# Interface mutations in an antibody Fv designed against a YdhG-like protein

The starting design was an antibody Fv modelled on a largely helical, glutamate-rich face of a YdhG-like domain-containing protein from Proteiniclasticum. All structures and binding effects described here are model predictions, and experiments might show otherwise.

Target: MKTCKKCGTAYEKEKGHVCEVEKKEVESYILSQREEIQPLLREIRETILSAVPGAYEKISWKMPTFYKTHDIIHFAAFKNHWGLYPGPVAIEHFKERFEGLTYSKGAVQFPYDRPLDKKLIYDMTRWCHETGNHH

Starting design: VH: QVQLVQSGAEVKKPGSSVKVSCKASGGFSYYNHISWVRQAPGQGLEYLGYIYPTTGAAYYNQKFKGRVTITADKSTSTAYMELSSLRSEDTAVYYCAREGIEGYFLTPFAYWGQGTMVTVSS VL: DVVMTQSPLSLPVTLGQPASISCRSSQSLKLFTSGYSLYWFQQRPGQSPRRLIYKASNRDSGVPDRFSGSGSGTDFTLKISRVEAEDVGVYYCMQNEESPYTFGQGTKLEIK

Predicted structure:
């Protein structure tokens, strides 16, 4: 039996726990962004969660972060684009699908005026979870 | 069709509070916000804030320094704006408004309620 | 707060003639997705505001094509190519680049 340090809820360690405080932190992050992009950010969040049923969410590295035992993937909003942070192994694995996108060792950028590619987000998230490759 | 229907006119004394309702006849969607704007007689428009009804999280124009509270009831598809510590300067028509959606982006104030006159007089 | 300044504040126009309303922001508005974060609203006498133009230049559904928006940076314009009697009312610009969202003072359009 563990007690969550953020919300105080008791839970069995092996079963895990969905922390409502951590969910509120992610919601606060989205609400701090331009109102115009908030539906986009929520759809990105929903897509990630659908790829890993039962994933938890928190703010880590100042970004929405999705995890189970370990961190799986992050996203962040910037002025002219949003970014997905699946780690360098995932970037290398998926780079052929980044046609026209800017990417670096551990991140890929998506301009806001580019259509949301939910399939890519889903596949990258699923792959990170199933392989355990975050880095 | 989105229609926003607001509660009726109110007459209030200084120092009291008023709570205006706004019913969204098409219901709340997962992405929509409800915004509040006011207009003093013969004057321009002033933004108060918005709520995301799905979670109840709200943003407030700091000009009102904690006098405004915006809430929503998902079961009745109704948003509320409460203004406390009323002053004669708060006499205005209060509007709710709903944003439009273009893809995954909001565009502000696409649909407006009919307005609610709030008169603050002693 | 971003200050939105409209001119003129009163605009008498002869029926059938063009009208032009200027809106200037106290800071530069930036291009974002489908345009600048600048909006135009019409308020006919006794009515709620109605959005005419979103993102500086995009007409909302049902808005007559005699209305057009243009501009960039700090300077934006709403034009009516041929004023009709139903165009009487007050016109507001608004920015949502920065919180809080702010409106111009309004331009009252009247038929002369």
């Amino acid at each position: 039996m563990k007690t969550c340090k953020k919300c105080g809820t008791a839970y069995e360690k092996e079963k895990g726990h969905v922390c409502e405080v951590e969910k509120k932190e992610v919601e606060s992050y989205i609400l701090s962004q331009r109102e115009e992009i908030q539906p986009l950010l929520r759809e990105i969040r929903e897509t990630i969660l659908s790829a890993v049923p039962g994933a938890y969410e928190k703010i880590s590295w100042k970004m929405p972060t999705f995890y189970k035992t370990h961190d799986i993937i992050h996203f962040a909003a910037f002025k002219n684009h949003w970014g997905l942070y699946p780690g360098p192994v995932a970037i290398e694995h998926f780079k052929e699908r980044f046609e026209g996108l800017t990417y670096s060792k551990g991140a890929v950028q998506f301009p806001y005026d580019r259509p949301l590619d939910k399939k890519l987000i889903y596949d990258m998230t699923r792959w990170c979870h199933e392989t355990g490759n975050h880095h | 069709q989105v229609q926003l229907v607001q509660s009726g006119a109110e007459v209030k004394k200084p120092g009291s509070s008023v709570k205006v309702s706004c019913k969204a006849s098409g219901g709340f969607s997962y992405y929509n916000h409800i915004s509040w704007v006011r207009q003093a007689p013969g004057q321009g428009l002033e933004y108060l804030g918005y709520i995301y009804p799905t979670t109840g999280a709200a943003y407030y124009n700091q000009k009102f320094k904690g006098r405004v509270t915006i809430t929503a009831d998902k079961s009745t598809s109704t948003a509320y704006m409460e203004l406390s510590s009323l002053r004669s300067e708060d006499t205005a028509v209060y509007y709710c408004a709903r944003e439009g959606i273009e893809g995954y982006f909001l565009t502000p104030f696409a649909y407006w309620g009919q307005g609610t006159m709030v008169t603050v007089s002693s | 707060d971003v200050v939105m300044t409209q001119s003129p504040l009163s605009l008498p126009v002869t029926l059938g003639q063009p009208a032009s309303i200027s809106c200037r922001s106290s800071q530069s508005l930036k291009l974002f997705t489908s345009g600048y974060s600048l909006y135009w609203f019409q308020q006919r006498p006794g009515q709620s505001p109605r959005r005419l133009i979103y993102k500086a230049s995009n007409r909302d559904s049902g808005v007559p094509d005699r209305f057009s928006g243009s501009g960039s940076g700090t300077d934006f314009t709403l034009k009516i190519s041929r004023v009709e009697a139903e165009d009487v009312g007050v016109y507001y610009c608004m920015q949502n680049e920065e919180s809080p969202y702010t409106f111009g003072q309004g331009t009252k359009l009247e038929i002369k």

Heavy- and light-chain residues carry the prefixes H: and L:, and target residues carry none. Numbering is sequential along each chain.

CDR-H3 lay at the centre of the site, where H:Tyr104, H:Phe105 and H:Leu106 covered Ile37, Pro39, Leu40, Tyr112 and Leu116. On one side, CDR-H1 and CDR-H2 met Leu31, Gln38, Arg42 and nearby glutamates. On the other, CDR-L1 reached Arg34, Glu36, Ile37 and Tyr112. Both chains contacted Glu35. Each mutant was compared with its parent, the best design up to that point.

(1) L:Phe32Glu was predicted to be severely damaging. In the parent, this CDR-L1 ring rested against Arg34, Glu36, Ile37 and Tyr112, whereas the mutant could not be placed reliably on the target. A carboxylate is probably a poor partner for the nonpolar surfaces of Ile37 and Tyr112, and Glu36 could repel it.

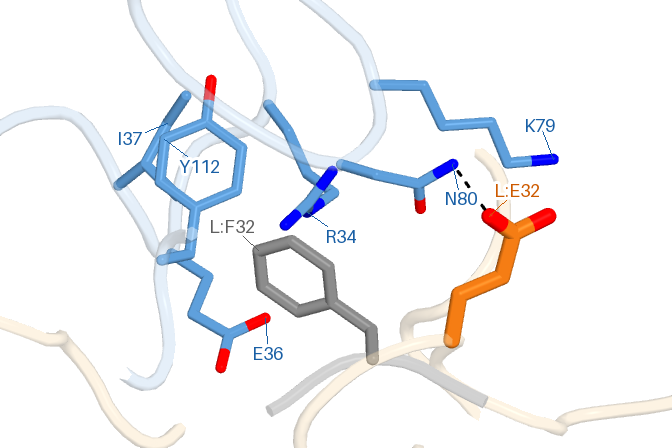
L:Phe32Glu near Arg34, Glu36, Ile37 and Tyr112, with the old side chain in gray, the new one in orange and target residues in blue. Each close-up shows one of several predicted models, with close polar atoms joined by dashes; the text counts only contacts that most of the models share.

(2) H:Thr55Asn made the Fv far less likely to bind, by the model. The CDR-H2 threonine had leaned on Glu27, and no dependable binding mode emerged with asparagine. Both residues are small and polar, so threonine's branched shape may matter, but this lone contact does not explain so large an effect.

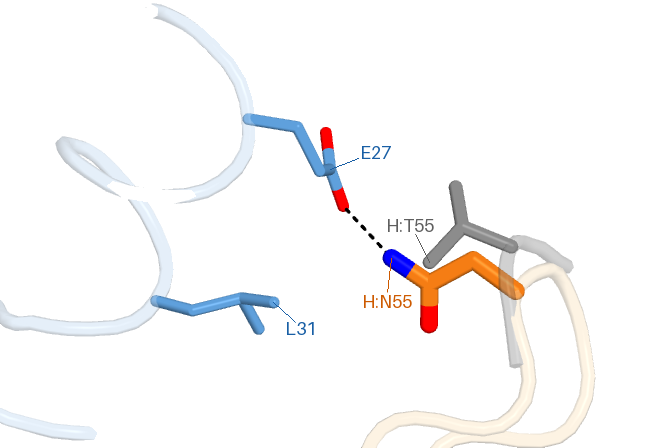
H:Thr55Asn with Glu27 and Leu31.

(3) For L:Phe32Asp + L:Tyr39Lys, the predicted effect was strongly negative. L:Tyr39 had only grazed Glu36, while L:Phe32 had covered the patch around Ile37 and Tyr112. Lysine could in principle pair with Glu36, but the complex was too uncertain to show this. The result resembled mutant 1, which also put an acid at L:32, although the two mutations were not separated.

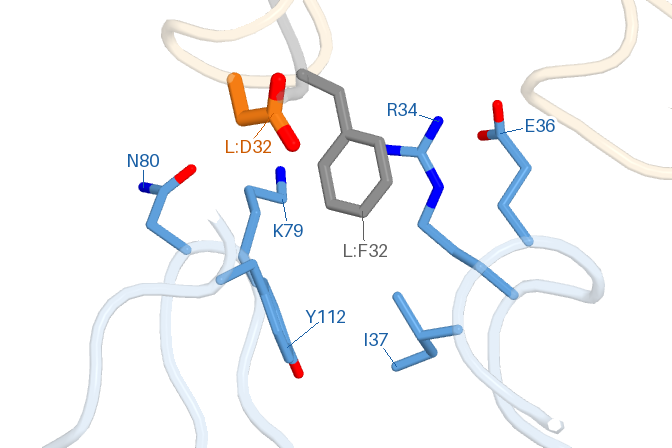
L:Phe32Asp, laid onto the parent's pose, with Arg34, Glu36, Ile37 and Tyr112.

(4) H:Tyr30Gln + L:Phe32Asp was expected to be a much weaker binder. Besides the CDR-L1 ring, it lost a CDR-H1 tyrosine that had lain against Arg42 and Glu46 and hydrogen-bonded to the latter. The model found no convincing placement. An acid at L:32 was again a plausible cause, leaving the effect of the glutamine unknown.

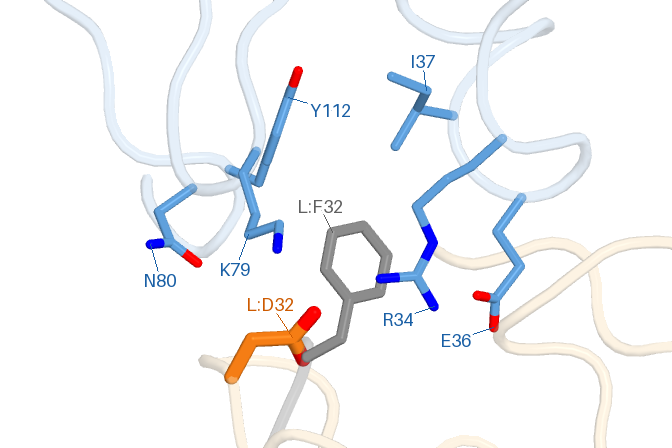
L:Phe32Asp in mutant 4, superposed on the parent's pose, beside Arg34, Glu36, Ile37 and Tyr112.

(5) H:Tyr52Ile + H:Leu106Asn was predicted to be highly damaging. H:Tyr52 had contacted Leu31 and Arg42, with a hydrogen bond to the arginine. H:Leu106 had rested on Glu35 and Pro39 while its backbone bonded to that of Glu36. The mutant's position on the target was unresolved. A polar amide may suit the proline surface less well than leucine does, but either mutation could have contributed.

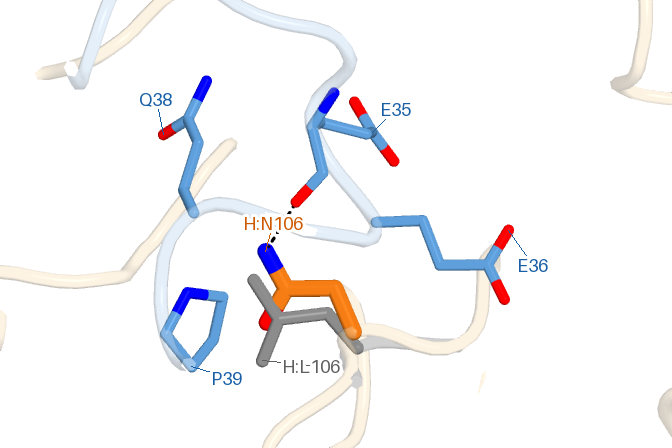
H:Leu106Asn with Glu35, Glu36, Gln38 and Pro39.

(6) H:Tyr52Val + L:Tyr101Lys was predicted to be advantageous and replaced the starting design as the parent. Valine kept the Leu31 contact but gave up Arg42. In CDR-L3, lysine formed a salt bridge with Glu35, where tyrosine had offered packing and a hydrogen bond. Elsewhere, a like-charge approach of L:Lys30 to Lys79 disappeared, as did a salt bridge from L:Lys55 to Glu36. Charge pairing at Glu35, which lay close to the acidic H:Glu99, may have helped, although neither mutation was tested alone.

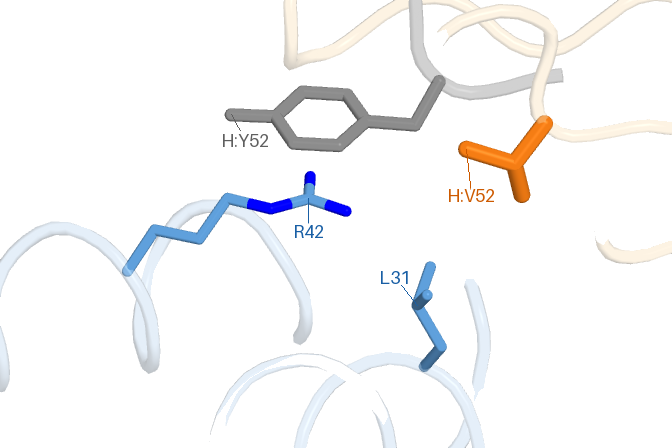
H:Tyr52Val with Leu31 and Arg42.

(7) With H:Tyr50Phe + L:Thr33Val, the model judged binding much less likely. In the parent, H:Tyr50 lay against Glu35 and L:Thr33 only brushed Asp113; the mutant gave no trustworthy complex. Each mutation removed a hydroxyl while roughly preserving shape, suggesting that at least one of these groups mattered on this polar surface.

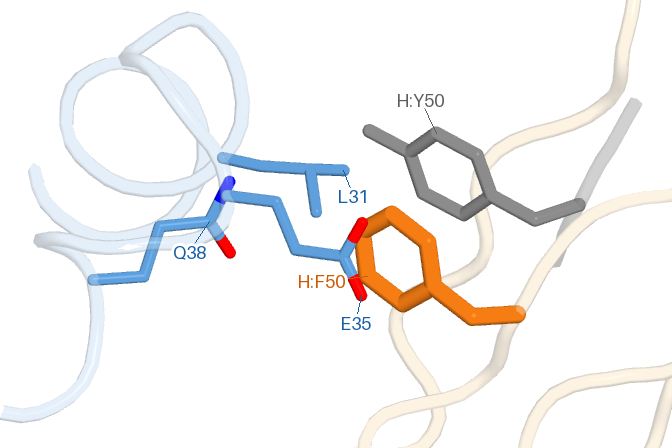
H:Tyr50Phe with Leu31, Glu35 and Gln38.

(8) H:Val52Ala was predicted to be tolerated, with no clear gain or loss, and the parent kept valine. Alanine lost the Leu31 contact and scarcely reached Arg42, while H:His33 gained a hydrogen bond to that arginine. Either the valine's packing contributed little or the new bond offset its loss.

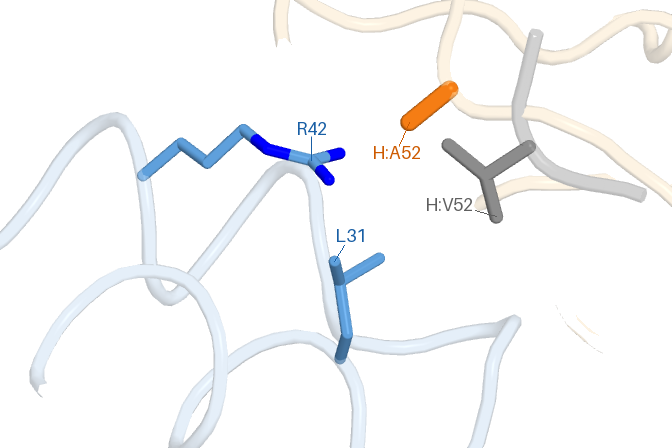
H:Val52Ala with Leu31 and Arg42.

(9) H:Tyr59Trp + L:Phe32Met had a large negative predicted effect. Neither residue at H:59 made steady contact with the target. Methionine retained the ring's contacts with Arg34, Ile37 and Tyr112 and added Lys79. H:Tyr30 also gained a hydrogen bond to Arg45, and H:His33 gained one to Arg42 along with packing against Gln38. These contacts do not account for the outcome. A flexible chain may substitute poorly for a rigid ring, or tryptophan may have disturbed CDR-H2.

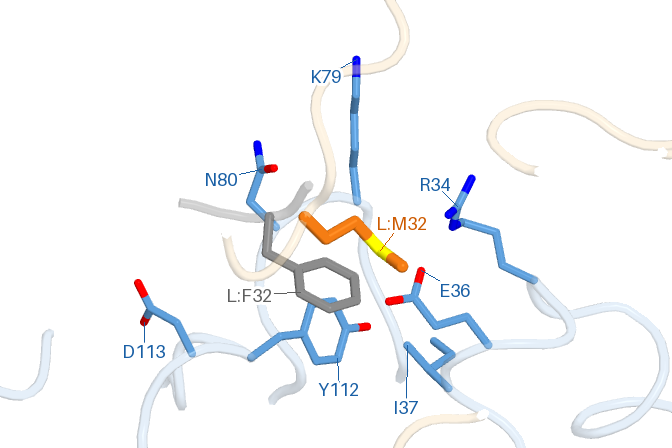
L:Phe32Met with Arg34, Ile37, Lys79 and Tyr112.

(10) L:Lys101Arg was expected to bind far more weakly. The lysine had formed a salt bridge with Glu35, and with arginine the Fv no longer had a well-defined position. Positive charge alone therefore seemed insufficient. The guanidinium group has a different hydrogen-bonding geometry, which may not have matched this site.

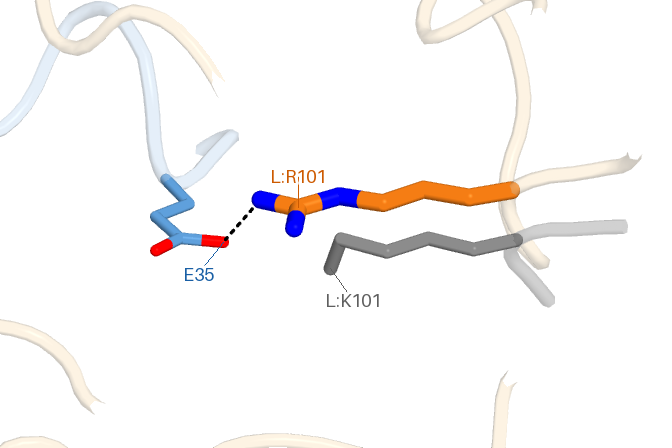
L:Lys101Arg with Glu35.

(11) The predicted effect of H:Tyr30Arg was positive, and this mutant became the parent. Tyrosine had lain along Arg42, with a hydrogen bond involving the backbone. Arginine instead formed a salt bridge with Glu43. A long cationic side chain plausibly suits this helix, which presents both Glu43 and Glu46 toward CDR-H1.

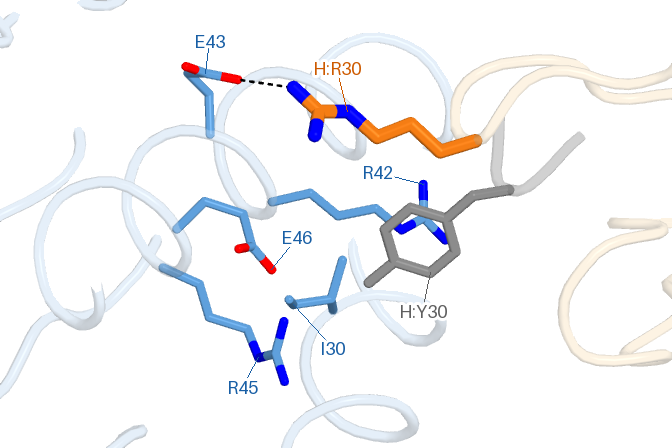
H:Tyr30Arg with Arg42, Glu43, Arg45 and Glu46.

(12) H:Tyr31Gly was expected to be a weaker binder. The tyrosine had covered Pro39 and hydrogen-bonded to Glu43, whereas glycine made only marginal contact with the proline. H:Thr55 gained packing against Glu27, but this apparently did not make up for the missing ring and hydroxyl. Glycine may also have loosened the loop.

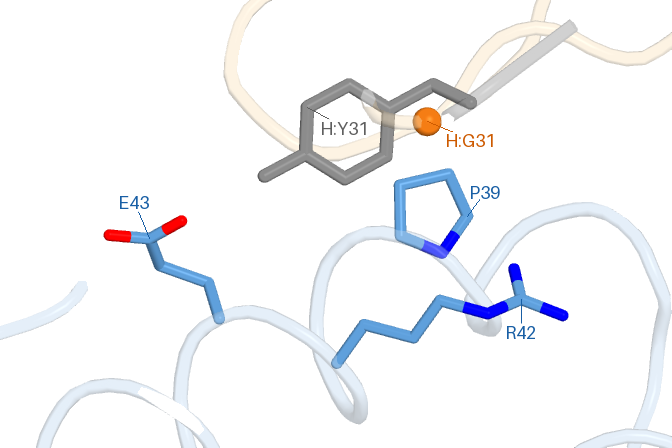
H:Tyr31Gly with Pro39, Arg42 and Glu43.

(13) H:Leu106Gly + L:Thr33Arg was much less likely to bind, by the model. Glycine preserved the backbone bond to Glu36 but lost the packing against Glu35 and Pro39. Arginine lay against Tyr112 and Asp113 without the hydrogen bonds that L:Thr33 made to Asp113 in this parent. The Fv shifted on the target, and the close approach of H:Glu99 to Glu35 disappeared. Any relief of repulsion was presumably outweighed by the lost packing, the lost hydrogen bonds or both.

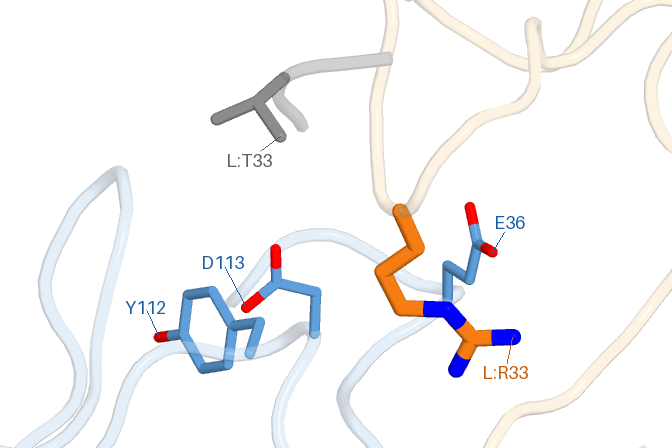
L:Thr33Arg with Glu36, Tyr112 and Asp113, the parent being laid onto the mutant's pose.

(14) H:Glu99Thr + L:Lys101Tyr was expected to be a stronger binder and was adopted as the parent. Threonine removed the CDR-H3 negative charge beside Glu35 and touched that residue only lightly. The restored tyrosine at L:101 hydrogen-bonded to Glu35 in place of the salt bridge, and H:Leu106 gained packing against Glu36. One interpretation is that a neutral donor sufficed once there was no neighbouring acid to offset, but the gain can be assigned only to the pair.

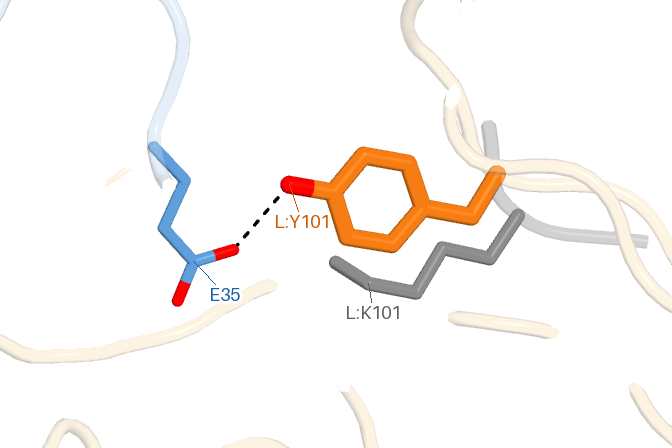
L:Lys101Tyr with Glu35.

(15) H:Leu106Lys + L:Ser37Gly was predicted to be very damaging. The leucine had spanned Glu35, Glu36 and Pro39, and the serine had hydrogen-bonded to Arg34. No reliable complex was obtained for the mutant. Despite the nearby glutamates, H:106 may need nonpolar bulk more than charge, though the loss of the serine hydroxyl could also have mattered.

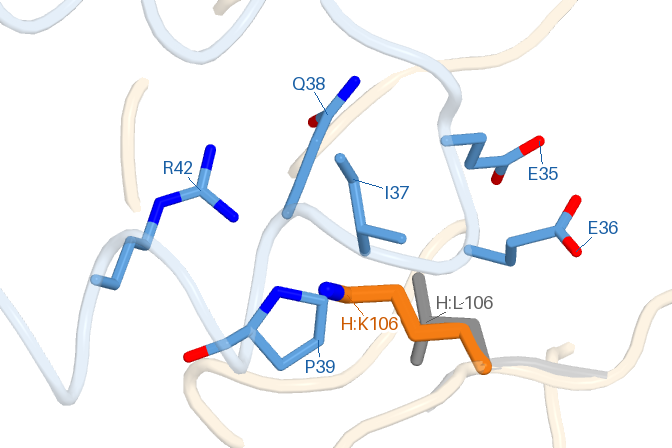
H:Leu106Lys, laid onto the parent's pose, with Glu35, Glu36 and Pro39.

Mutant 14 was the best design overall and was predicted to be a far stronger binder than the starting Fv. It carried H:Tyr30Arg + H:Tyr52Val + H:Glu99Thr, with L:101 back at its original tyrosine.

Final design: VH: QVQLVQSGAEVKKPGSSVKVSCKASGGFSRYNHISWVRQAPGQGLEYLGYIVPTTGAAYYNQKFKGRVTITADKSTSTAYMELSSLRSEDTAVYYCARTGIEGYFLTPFAYWGQGTMVTVSS VL: DVVMTQSPLSLPVTLGQPASISCRSSQSLKLFTSGYSLYWFQQRPGQSPRRLIYKASNRDSGVPDRFSGSGSGTDFTLKISRVEAEDVGVYYCMQNEESPYTFGQGTKLEIK

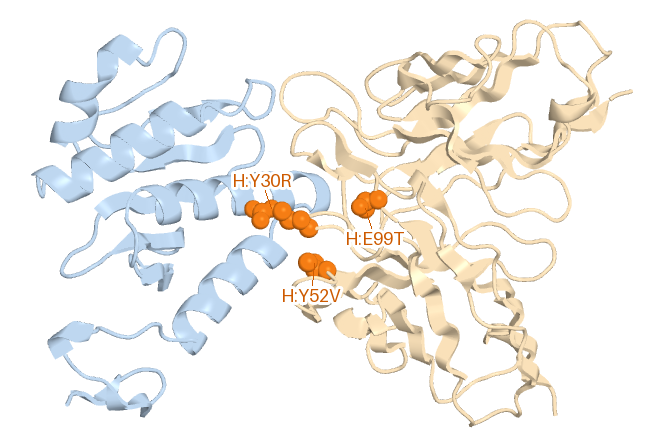
The final complex, with the target in pale blue, the Fv in pale orange and the side chains that differ from the start as orange spheres.

For this target, the predictions favored a nonpolar centre surrounded by well-matched polar groups. In the confidently modelled final complex, H:Tyr104, H:Phe105, H:Leu106 and L:Phe32 covered Ile37, Pro39, Leu40, Tyr112 and Leu116, and the CDR-H3 backbone bonded to Glu36 and Leu40. H:Tyr104 and H:Phe105 were never varied. Every mutant lacking L:Phe32 or H:Leu106 fared much worse, although only L:Phe32Glu was tested singly.

Around that centre, the model favored arginine at H:30 and tyrosine at H:31 facing Glu43, and threonine at H:55, while either valine or alanine served at H:52. Glu35 was best accommodated by hydrogen bonds from H:His33 and L:Tyr101, together with a neutral residue at H:99. H:Tyr50, L:Thr33 and L:Ser37 hydrogen-bonded to Gln38, Asp113 and Arg34, respectively, and their hydroxyls appeared worth keeping, on the evidence of double mutants only. The unvaried L:Glu97 added salt bridges to Arg34 and Lys79. The predictions argued against an acid at L:32 or H:99, glycine at H:31, asparagine at H:55, arginine at L:101 and, less directly, glycine or a polar side chain at H:106.